# Mutating a minibinder against a cyanobacterial DUF488 protein

The binder covered a surface made almost entirely of loops on a DUF488 domain-containing protein from Cyanophyceae. This surface combined a tryptophan and tyrosines with several basic and polar side chains.

Target sequence: MQTQSPQASIFTFGYGNRKNYDQFLEYLQNHEIDCVVDVRHTPRAWTRKWYGQQIQNLCSEHDVEYYSEPALGNTSGSKNWIPPNLAQADQALQDLAKKIQSCRVLLLCSELDHHKCHRTEVAEQLMKLTGSEIHHCC

Starting binder, 94 residues: QSLRERKIERLARLIRKTAIQQAKEVAPEDITEQNVKEFIKAFNPDELQVFLKKLLEDGEMDVDLIIKKKEGGKEKEVELELDIKISKEELNNQ

Predicted complex (target, then binder):
């Protein structure tokens, strides 16, 4: 009898002005996230807890992979994705899609509402490359 | 000067003012407009706009200010946990 591979899925999450990691860690656990992909052009935040290095350390403590993908960042300030460099963004998407073929991946950025963030378009392009479903955090 | 630079200068003054009031462990002369502006400029331009919008909407934001100062010939980072608040009059002057 053939066992099924874990279903690959793309999740999105925005930390907004959250004061602690509780909702982030709960989301990682509830959805069995294998890796977090930080799609900020600069993995910084207004509080240190959401710096890329702190998120990497946190993910490591919970056996979750962390990748910073600045090429998948946004320069527009809106949901309209304008990457810093189009060719580099395309290459980063191709490389990322290969890395996450069978992973439950979380795309992370700052905006709480996915409708206002470029991560939605990044997720859609990854879905086209991988066939994975998209789930947005509320 | 640009609209963006004016916003950075106004925010830097607000953050510096707050830091001097709240962070008693650091001398006021070590919290300069210059090193606060350097902190702000390290963010993506789009993140500044999102921050200012949320500050105006919520009236309050947490900021971990990181400034650099020299001690004994070495550069040292100092982190100050700040609660940035904006008054109704400061909102109206935006």
């Amino acid at each position: 009898m053939q066992t099924q591979s874990p279903q690959a899925s793309i999740f999105t999450f925005g930390y907004g002005n959250r004061k602690n990691y509780d909702q982030f860690l709960e989301y990682l656990q509830n959805h069995e996230i294998d890796c977090v992909v930080d799609v900020r052009h600069t993995p910084r935040a207004w509080t240190r807890k959401w710096y890329g290095q702190q998120i990497q350390n946190l993910c490591s403590e919970h056996d979750v992979e962390y990748y910073s993908e600045p090429a998948l960042g946004n320069t527009s300030g809106s949901k309209n994705w304008i990457p810093p460099n189009l060719a580099q963004a395309d290459q980063a998407l191709q490389d990322l899609a290969k890395k996450i073929q069978s992973c439950r991946v979380l795309l992370l950025c700052s905006e709480l509402d996915h409708h206002k963030c470029h991560r939605t378009e990044v997720a859609e392009q990854l879905m086209k490359l991988t066939g994975s479903e998209i789930h947005h955090c509320c | 000067q640009s609209l963006r630079e004016r916003k950075i200068e106004r925010l830097a003054r607000l953050i510096r003012k707050t830091a001097i009031q709240q962070a008693k462990e650091v001398a006021p002369e070590d919290i300069t407009e210059q090193n606060v502006k350097e902190f702000i400029k390290a963010f993506n331009p789009d993140e500044l706009q999102v921050f200012l919008k949320k500050l105006l909407e919520d009236g309050e934001m947490d900021v971990d200010l990181i400034i650099k100062k020299k001690e004994g010939g070495k550069e040292k980072e100092v982190e100050l946990e700040l609660d940035i608040k904006i008054s109704k009059e400061e909102l109206n002057n935006q």

All structures and outcomes here were computed predictions, and none was tested experimentally. Each candidate was made from the working design, the best binder up to that point, and compared with it.

## Asp64Val

With valine in place of Asp64, predicted affinity slipped. The aspartate, in the binder's first strand, had paired backbones with target Trp46, packed against Thr47 and hydrogen-bonded to the backbone of Arg48. The candidate had no reliable pose, perhaps because valine's side chain cannot hydrogen-bond.

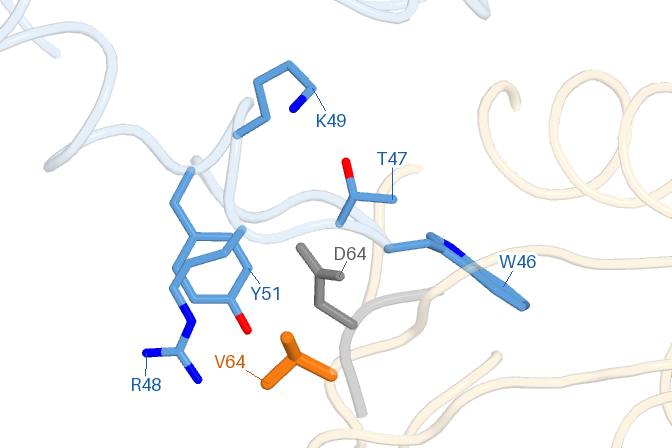
Valine in place of Asp64 near target Trp46, Thr47 and Arg48, with the old side chain gray, the new one orange and target residues blue. Each close-up shows one of several predicted models, with close polar atoms joined by dashes; some don't hold up in repeat predictions, and the text doesn't count them.

## Phe43Glu, Asn44Leu and Asp62Ser

Glutamate in place of Phe43, leucine in place of Asn44 and serine in place of Asp62 sent predicted binding sharply downward. In a binder loop, Phe43 had rested on target Arg44, Ala45 and Trp46, while Asn44 grazed His41 and Thr42. Asp62 had formed a salt bridge with target Lys19. The candidate's placement was uncertain, and no single mutation could be blamed.

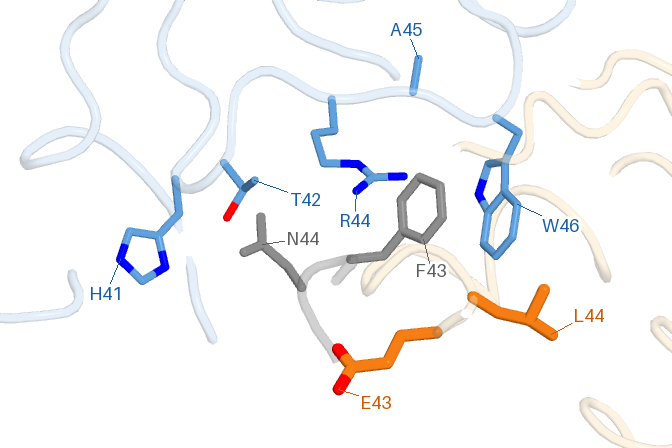
Glutamate in place of Phe43 and leucine in place of Asn44, overlaid on the earlier pose near target His41, Arg44 and Trp46.

## Val63Pro

Proline in place of Val63 was predicted to compromise binding severely. The valine had packed against target Trp46. No dependable pose emerged; proline, which lacks a backbone NH, may have distorted the first strand beside its pairing with the target.

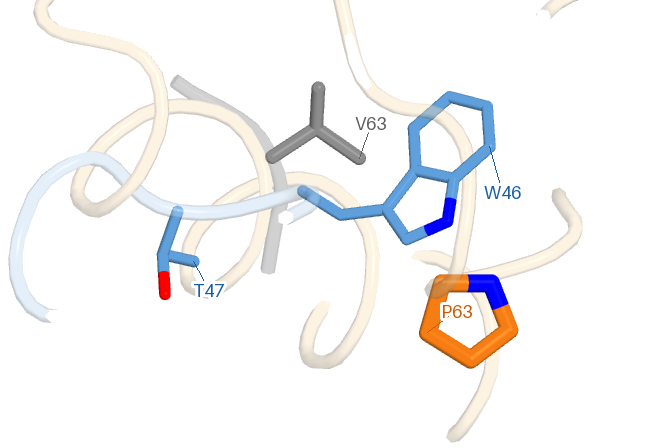
Proline in place of Val63, overlaid on the earlier pose near target Trp46 and Thr47.

## Phe51Asp

Given aspartate in place of Phe51, the binder was expected to bind worse. This third-helix ring had packed against target Trp46. The candidate could not be placed reliably, plausibly because a small, charged group makes poor cover for an indole ring.

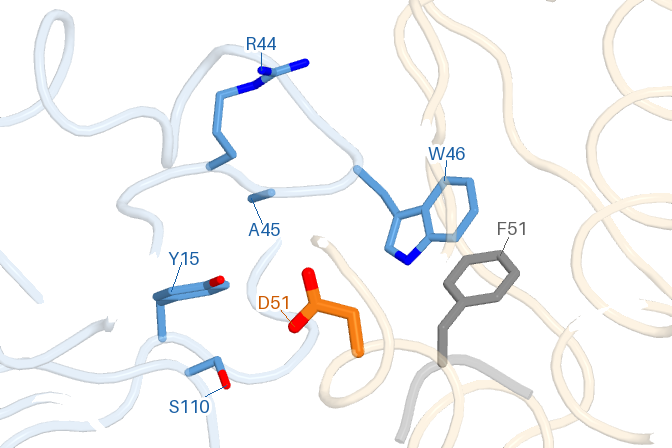
Aspartate in place of Phe51 near target Tyr15, Ala45 and Trp46.

## Asp62Ile

Modelled binding was weaker with isoleucine in place of Asp62. A hydrocarbon side chain could not maintain the salt bridge from the first strand to target Lys19, which may explain why no convincing pose was found.

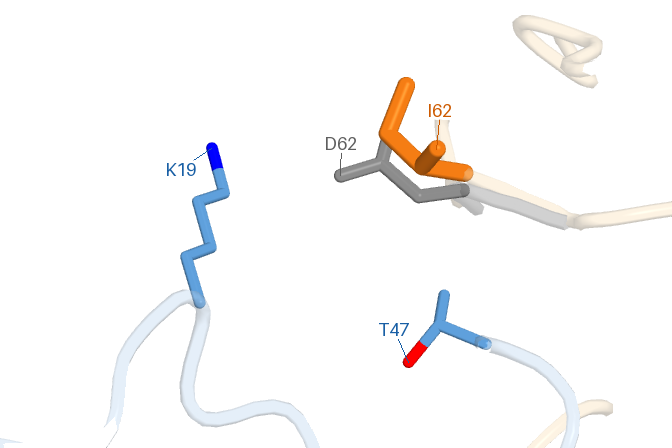
Isoleucine in place of Asp62 near target Lys19 and Thr47.

## Asp46Pro, Asp62Ser and Glu79Asp

With proline in place of Asp46, serine in place of Asp62 and aspartate in place of Glu79, the predicted hold was looser than the working design's. Binder Asp46, in the third helix, had hydrogen-bonded to the backbone of target Gly77. Asp62 and second-strand Glu79 had formed salt bridges with target Lys19 and Arg48, respectively. The pose was unresolved, and disturbing any of these links could have contributed.

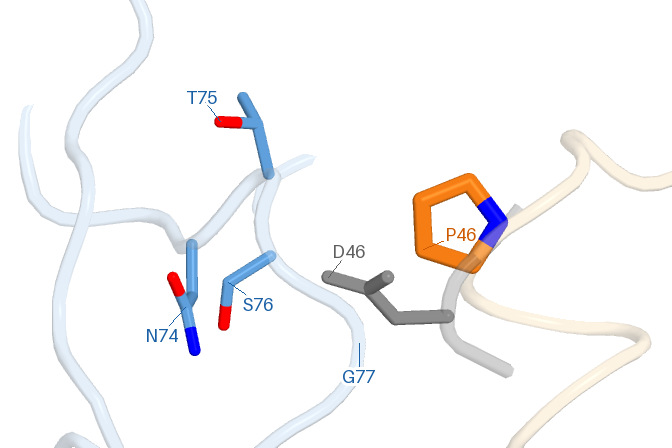
Proline in place of Asp46 near target Asn74 and Gly77.

## Asp62Trp

Where tryptophan stood in place of Asp62, computed affinity fell. No trustworthy pose remained. Like isoleucine, tryptophan offered target Lys19 no negative charge, and extra bulk apparently did not compensate.

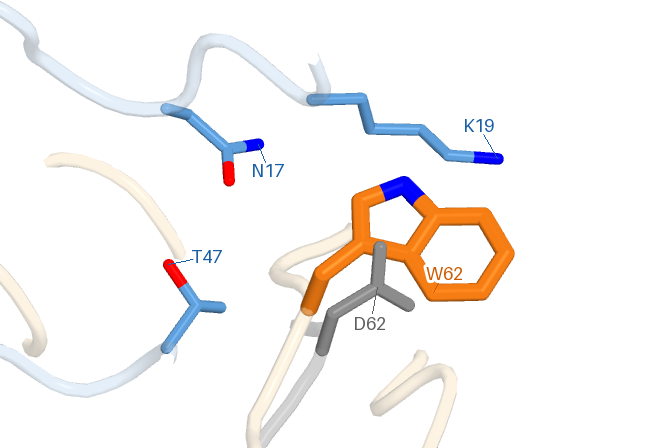
Tryptophan in place of Asp62 near target Asn17, Lys19 and Thr47.

## Phe39Tyr, Phe43Lys and Val50Ser

For tyrosine in place of Phe39, lysine in place of Phe43 and serine in place of Val50, the predicted direction was downward. Second-helix Phe39 and loop Phe43 had both packed against target Trp46, while third-helix Val50 brushed target Glu111. The new lysine might have been repelled by target Arg44, but the pose was uncertain and the effects inseparable.

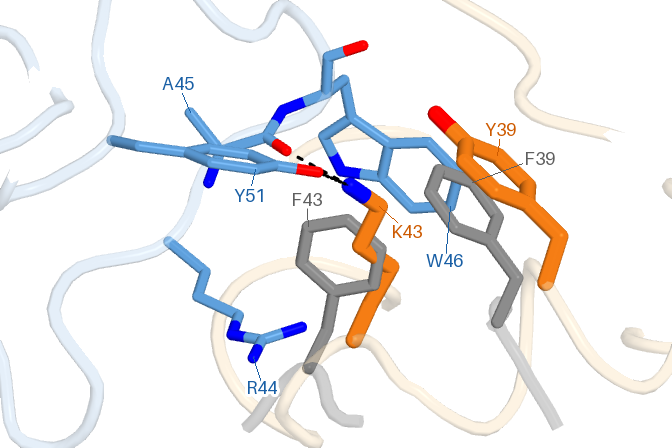
Lysine in place of Phe43 and tyrosine in place of Phe39 near target Arg44 and Trp46.

## Lys53Asn

Asparagine in place of Lys53 was predicted to improve binding. The third-helix lysine had sat close to target Lys116, so a neutral replacement probably relieved repulsion; the asparagine itself only skimmed target Glu111. Binder Asp46 and Met61 gained packing against target Asn74 and Trp46, respectively, although binder Asp58 lost its hydrogen bond to target Asn17. This candidate became the working design.

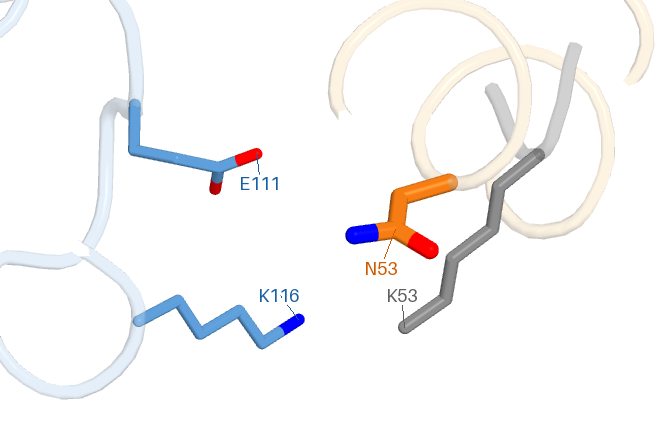
Asparagine in place of Lys53 near target Glu111 and Lys116.

## Asp62Glu

Given glutamate in place of Asp62, the binder was expected to bind about as well as before. The longer acid kept the salt bridge to target Lys19 and added packing against it, suggesting that charge mattered more than length. The working design retained aspartate.

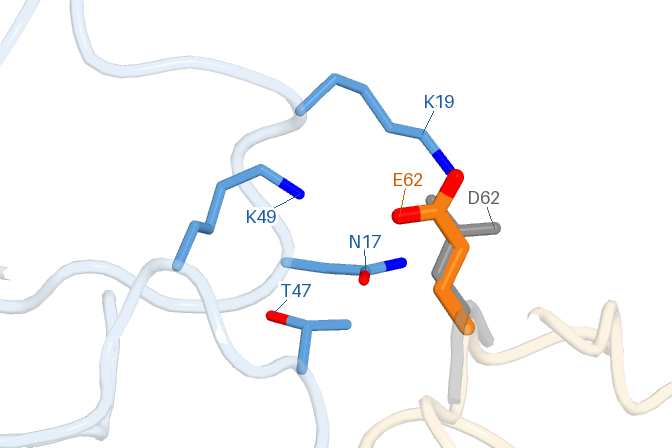
Glutamate in place of Asp62 near target Asn17, Lys19 and Lys49.

## Asn44Tyr, Glu47Tyr and Glu79Asp

Predicted binding was much weaker with tyrosine in place of Asn44, tyrosine in place of Glu47 and aspartate in place of Glu79. Binder Asn44 had made only glancing contact, but third-helix Glu47 had hydrogen-bonded to target Tyr15, Ser110 and Trp46. No credible pose emerged. The rings may have crowded this region, or the shorter acid may have fallen short of target Arg48.

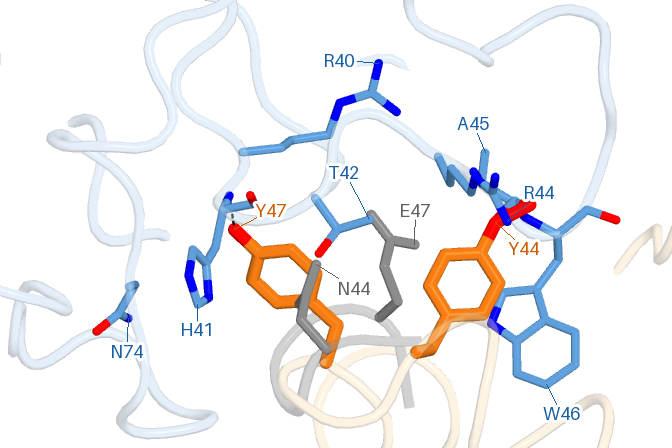
Tyrosines in place of Glu47 and Asn44 near target His41, Arg44 and Trp46.

## Phe39Tyr, Met61Leu and Leu65Arg

With tyrosine in place of Phe39, leucine in place of Met61 and arginine in place of Leu65, the modelled hold was far looser. Phe39 and first-strand Met61 had packed against target Trp46, with Met61 also touching target Asn17. Leu65 had made no lasting target contact, though a charge there might have disturbed the binder's fold. Without a reliable pose, the cause remained open.

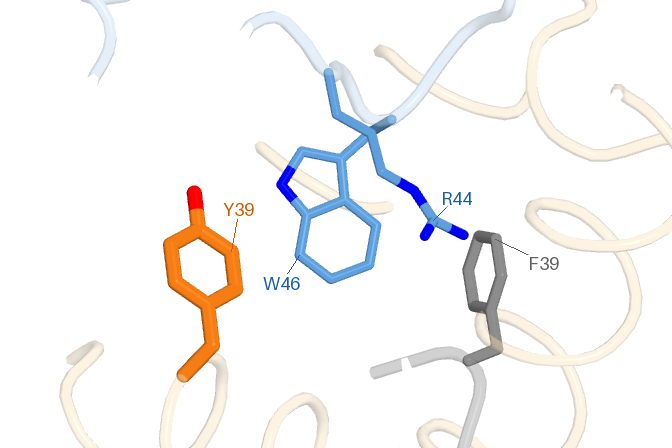
Tyrosine in place of Phe39, overlaid on the earlier pose near target Arg44 and Trp46.

## Phe43Tyr, Asp46Phe and Leu48Ala

With tyrosine in place of Phe43, phenylalanine in place of Asp46 and alanine in place of Leu48, predicted affinity declined. The tyrosine kept the old packing and added a hydrogen bond to target Trp46, which third-helix position 48 still only grazed. Phe46 packed against target Thr75 and Gly77 but lacked the aspartate's hydrogen bonds to Asn74 and Gly77. Binder Glu47 and Met61 also lost interactions with target Trp46. Together, these losses seemingly outweighed the gains, which included binder Asp58's restored bond to target Asn17.

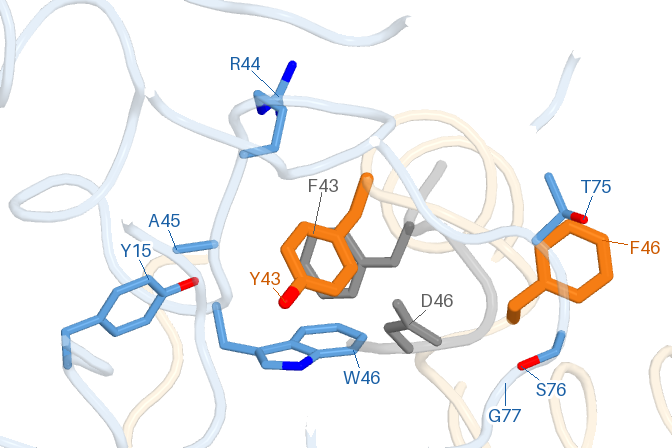
Tyrosine in place of Phe43 and phenylalanine in place of Asp46 near target Trp46, Thr75 and Gly77.

## Gln49Asp

Aspartate in place of Gln49 moved computed binding downward. The third-helix glutamine had only brushed target Gly77, and the aspartate made no persistent contact. Nearby, binder Asp46 gained packing against target Gly77 but lost its hydrogen bonds to Asn74 and Gly77 and its packing on Asn74. Repulsion between the two acids may have displaced it.

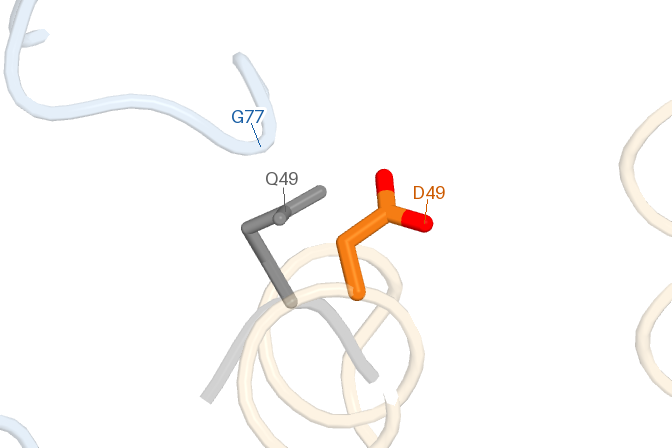
Aspartate in place of Gln49 near target Gly77.

## Phe43Gly, Asn44Asp and Val50Thr

Glycine in place of Phe43, aspartate in place of Asn44 and threonine in place of Val50 were predicted to improve binding greatly. Glycine gave up the ring's packing, but its flexibility may have let the loop settle closer. Where Asn44 had hardly made contact, Asp44 packed against target Arg40 and Thr42, hydrogen-bonded to the backbones of His41 and Thr42, and paired backbones with Arg44. Thr50 kept valine's packing on target Ser110 and Glu111 and added hydrogen bonds to both.

Binder Ile40 gained a backbone hydrogen bond to target Trp46, while binder Asp46 lost some contacts. The individual contributions could not be separated, and all three mutations entered the working design.

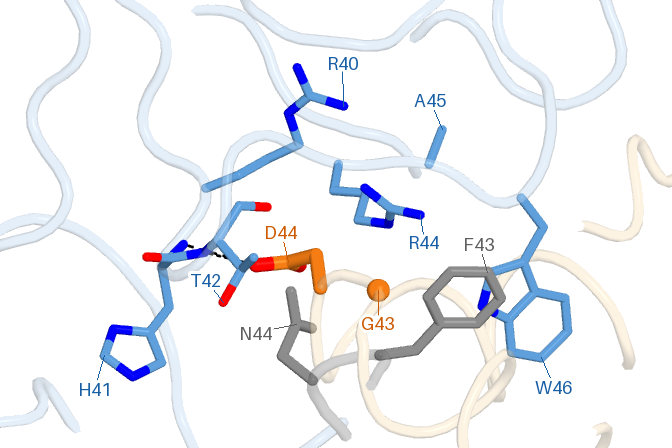
Aspartate in place of Asn44 and glycine in place of Phe43 near target Arg40, His41, Thr42 and Arg44.

## Ala42Leu

Given leucine in place of Ala42, the binder was expected to bind far worse. The second-helix alanine had lightly touched target Thr42 and Arg44. The candidate had no dependable pose, possibly because leucine needed more room than was available.

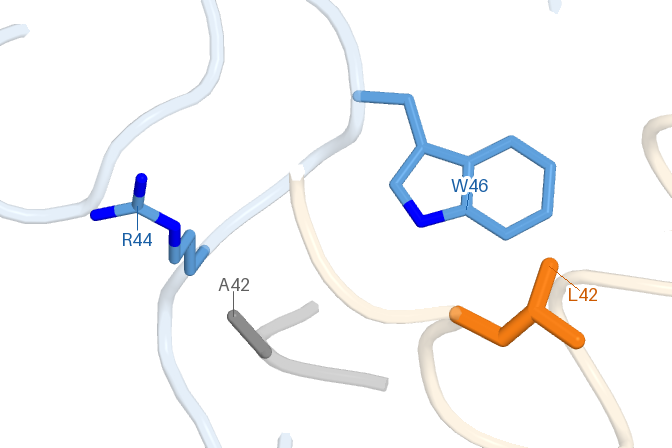
Leucine in place of Ala42, overlaid on the earlier pose near target Arg44 and Trp46.

## Val36Thr, Leu48Ile and Asp62Glu

Modelled binding was much weaker with threonine in place of Val36, isoleucine in place of Leu48 and glutamate in place of Asp62. Second-helix Val36 had made no regular target contact, whereas Leu48 had come to pack against target Trp46. The pose was uncertain. Because Glu62 had been tolerated in an earlier design, altered helix packing at position 36 or 48 seemed the likelier cause.

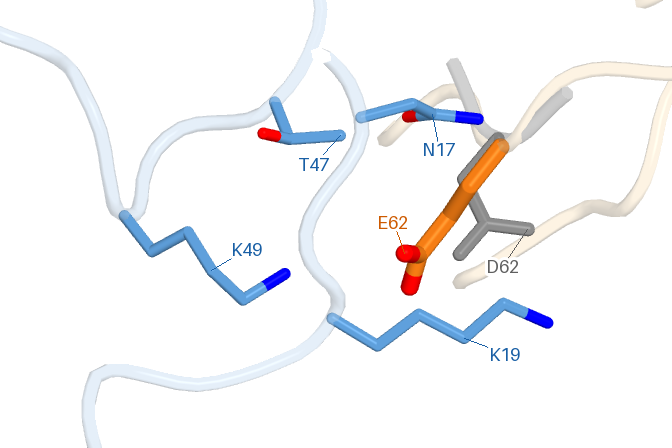
Glutamate in place of Asp62 near target Asn17, Lys19 and Thr47.

## Ile40Phe

With phenylalanine in place of Ile40, the predicted hold was neither appreciably firmer nor looser. Both second-helix residues packed against target Trp46 and hydrogen-bonded to it through their backbones. Binder Leu11 lost its packing on that tryptophan, perhaps offsetting any benefit of the larger ring. The working design kept isoleucine.

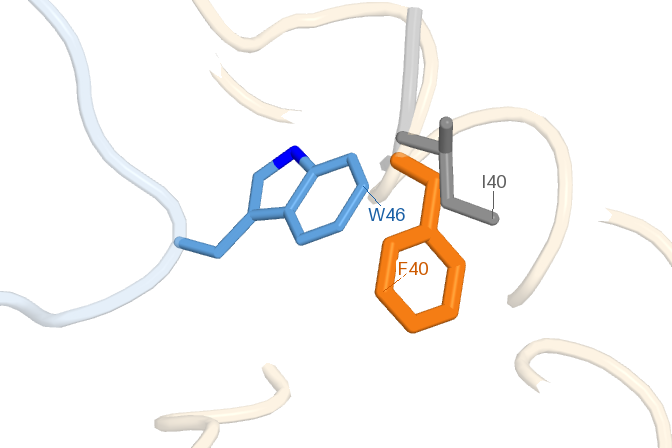
Phenylalanine in place of Ile40 near target Trp46.

## Asp44Phe

Where phenylalanine stood in place of Asp44, predicted affinity dropped steeply. The loop aspartate's contacts with target Arg40, His41, Thr42 and Arg44 vanished, and the ring found no stable partner. Binder Ile40, Glu47 and Leu48 also lost interactions with target Trp46, although binder Ile66 gained packing on target Arg48. A small, polar residue at position 44 apparently helped seat the wider interface.

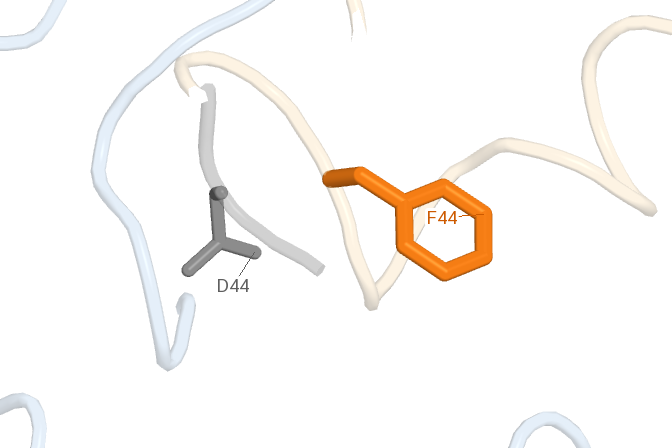
Phenylalanine in place of Asp44, with the earlier binder overlaid on the new pose.

## The final design and the target's preferences

The best design carried glycine in place of Phe43, aspartate in place of Asn44, threonine in place of Val50 and asparagine in place of Lys53. It had a confidently modelled interface and was predicted to bind far better than the starting binder.

Final binder sequence: QSLRERKIERLARLIRKTAIQQAKEVAPEDITEQNVKEFIKAGDPDELQTFLNKLLEDGEMDVDLIIKKKEGGKEKEVELELDIKISKEELNNQ

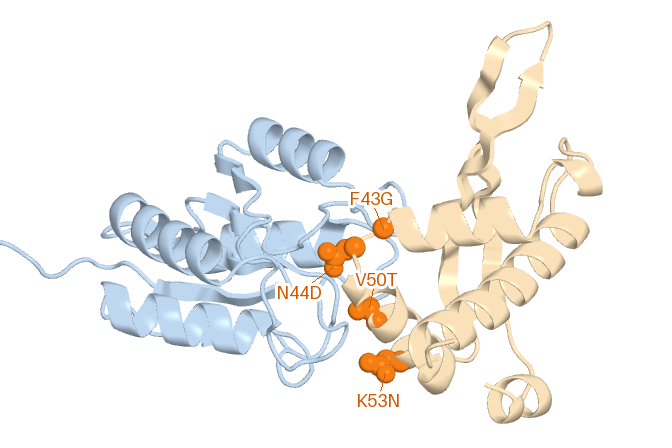
The final complex, with the target pale blue, the binder pale orange and side chains differing from the start shown as orange spheres.

The predictions favored hydrophobic packing around target Trp46, supplied by binder Leu11, Phe39, Ile40, Leu48 and Phe51, with phenylalanine also tolerated at position 40. Around this center they favored well-placed polar groups: binder Asp44 against the target's Arg40–Arg44 loop, Asp46 at target Asn74, Glu47 at target Tyr15, Thr50 at target Ser110 and Glu111, and neutral Asn53 at target Glu111. Along the strands, they favored an acid at position 62 for target Lys19, Asp64 against the target backbone and Glu79 opposite target Arg48. Support for Gly43, Glu47, Thr50 and Glu79 came from modelled contacts and combined mutations only.

The same predictions argued against a positive charge near target Lys116, aspartate at binder positions 49 or 51, proline at 63, extra bulk at 42, and hydrophobic replacements for the acids at 44, 62 and 64.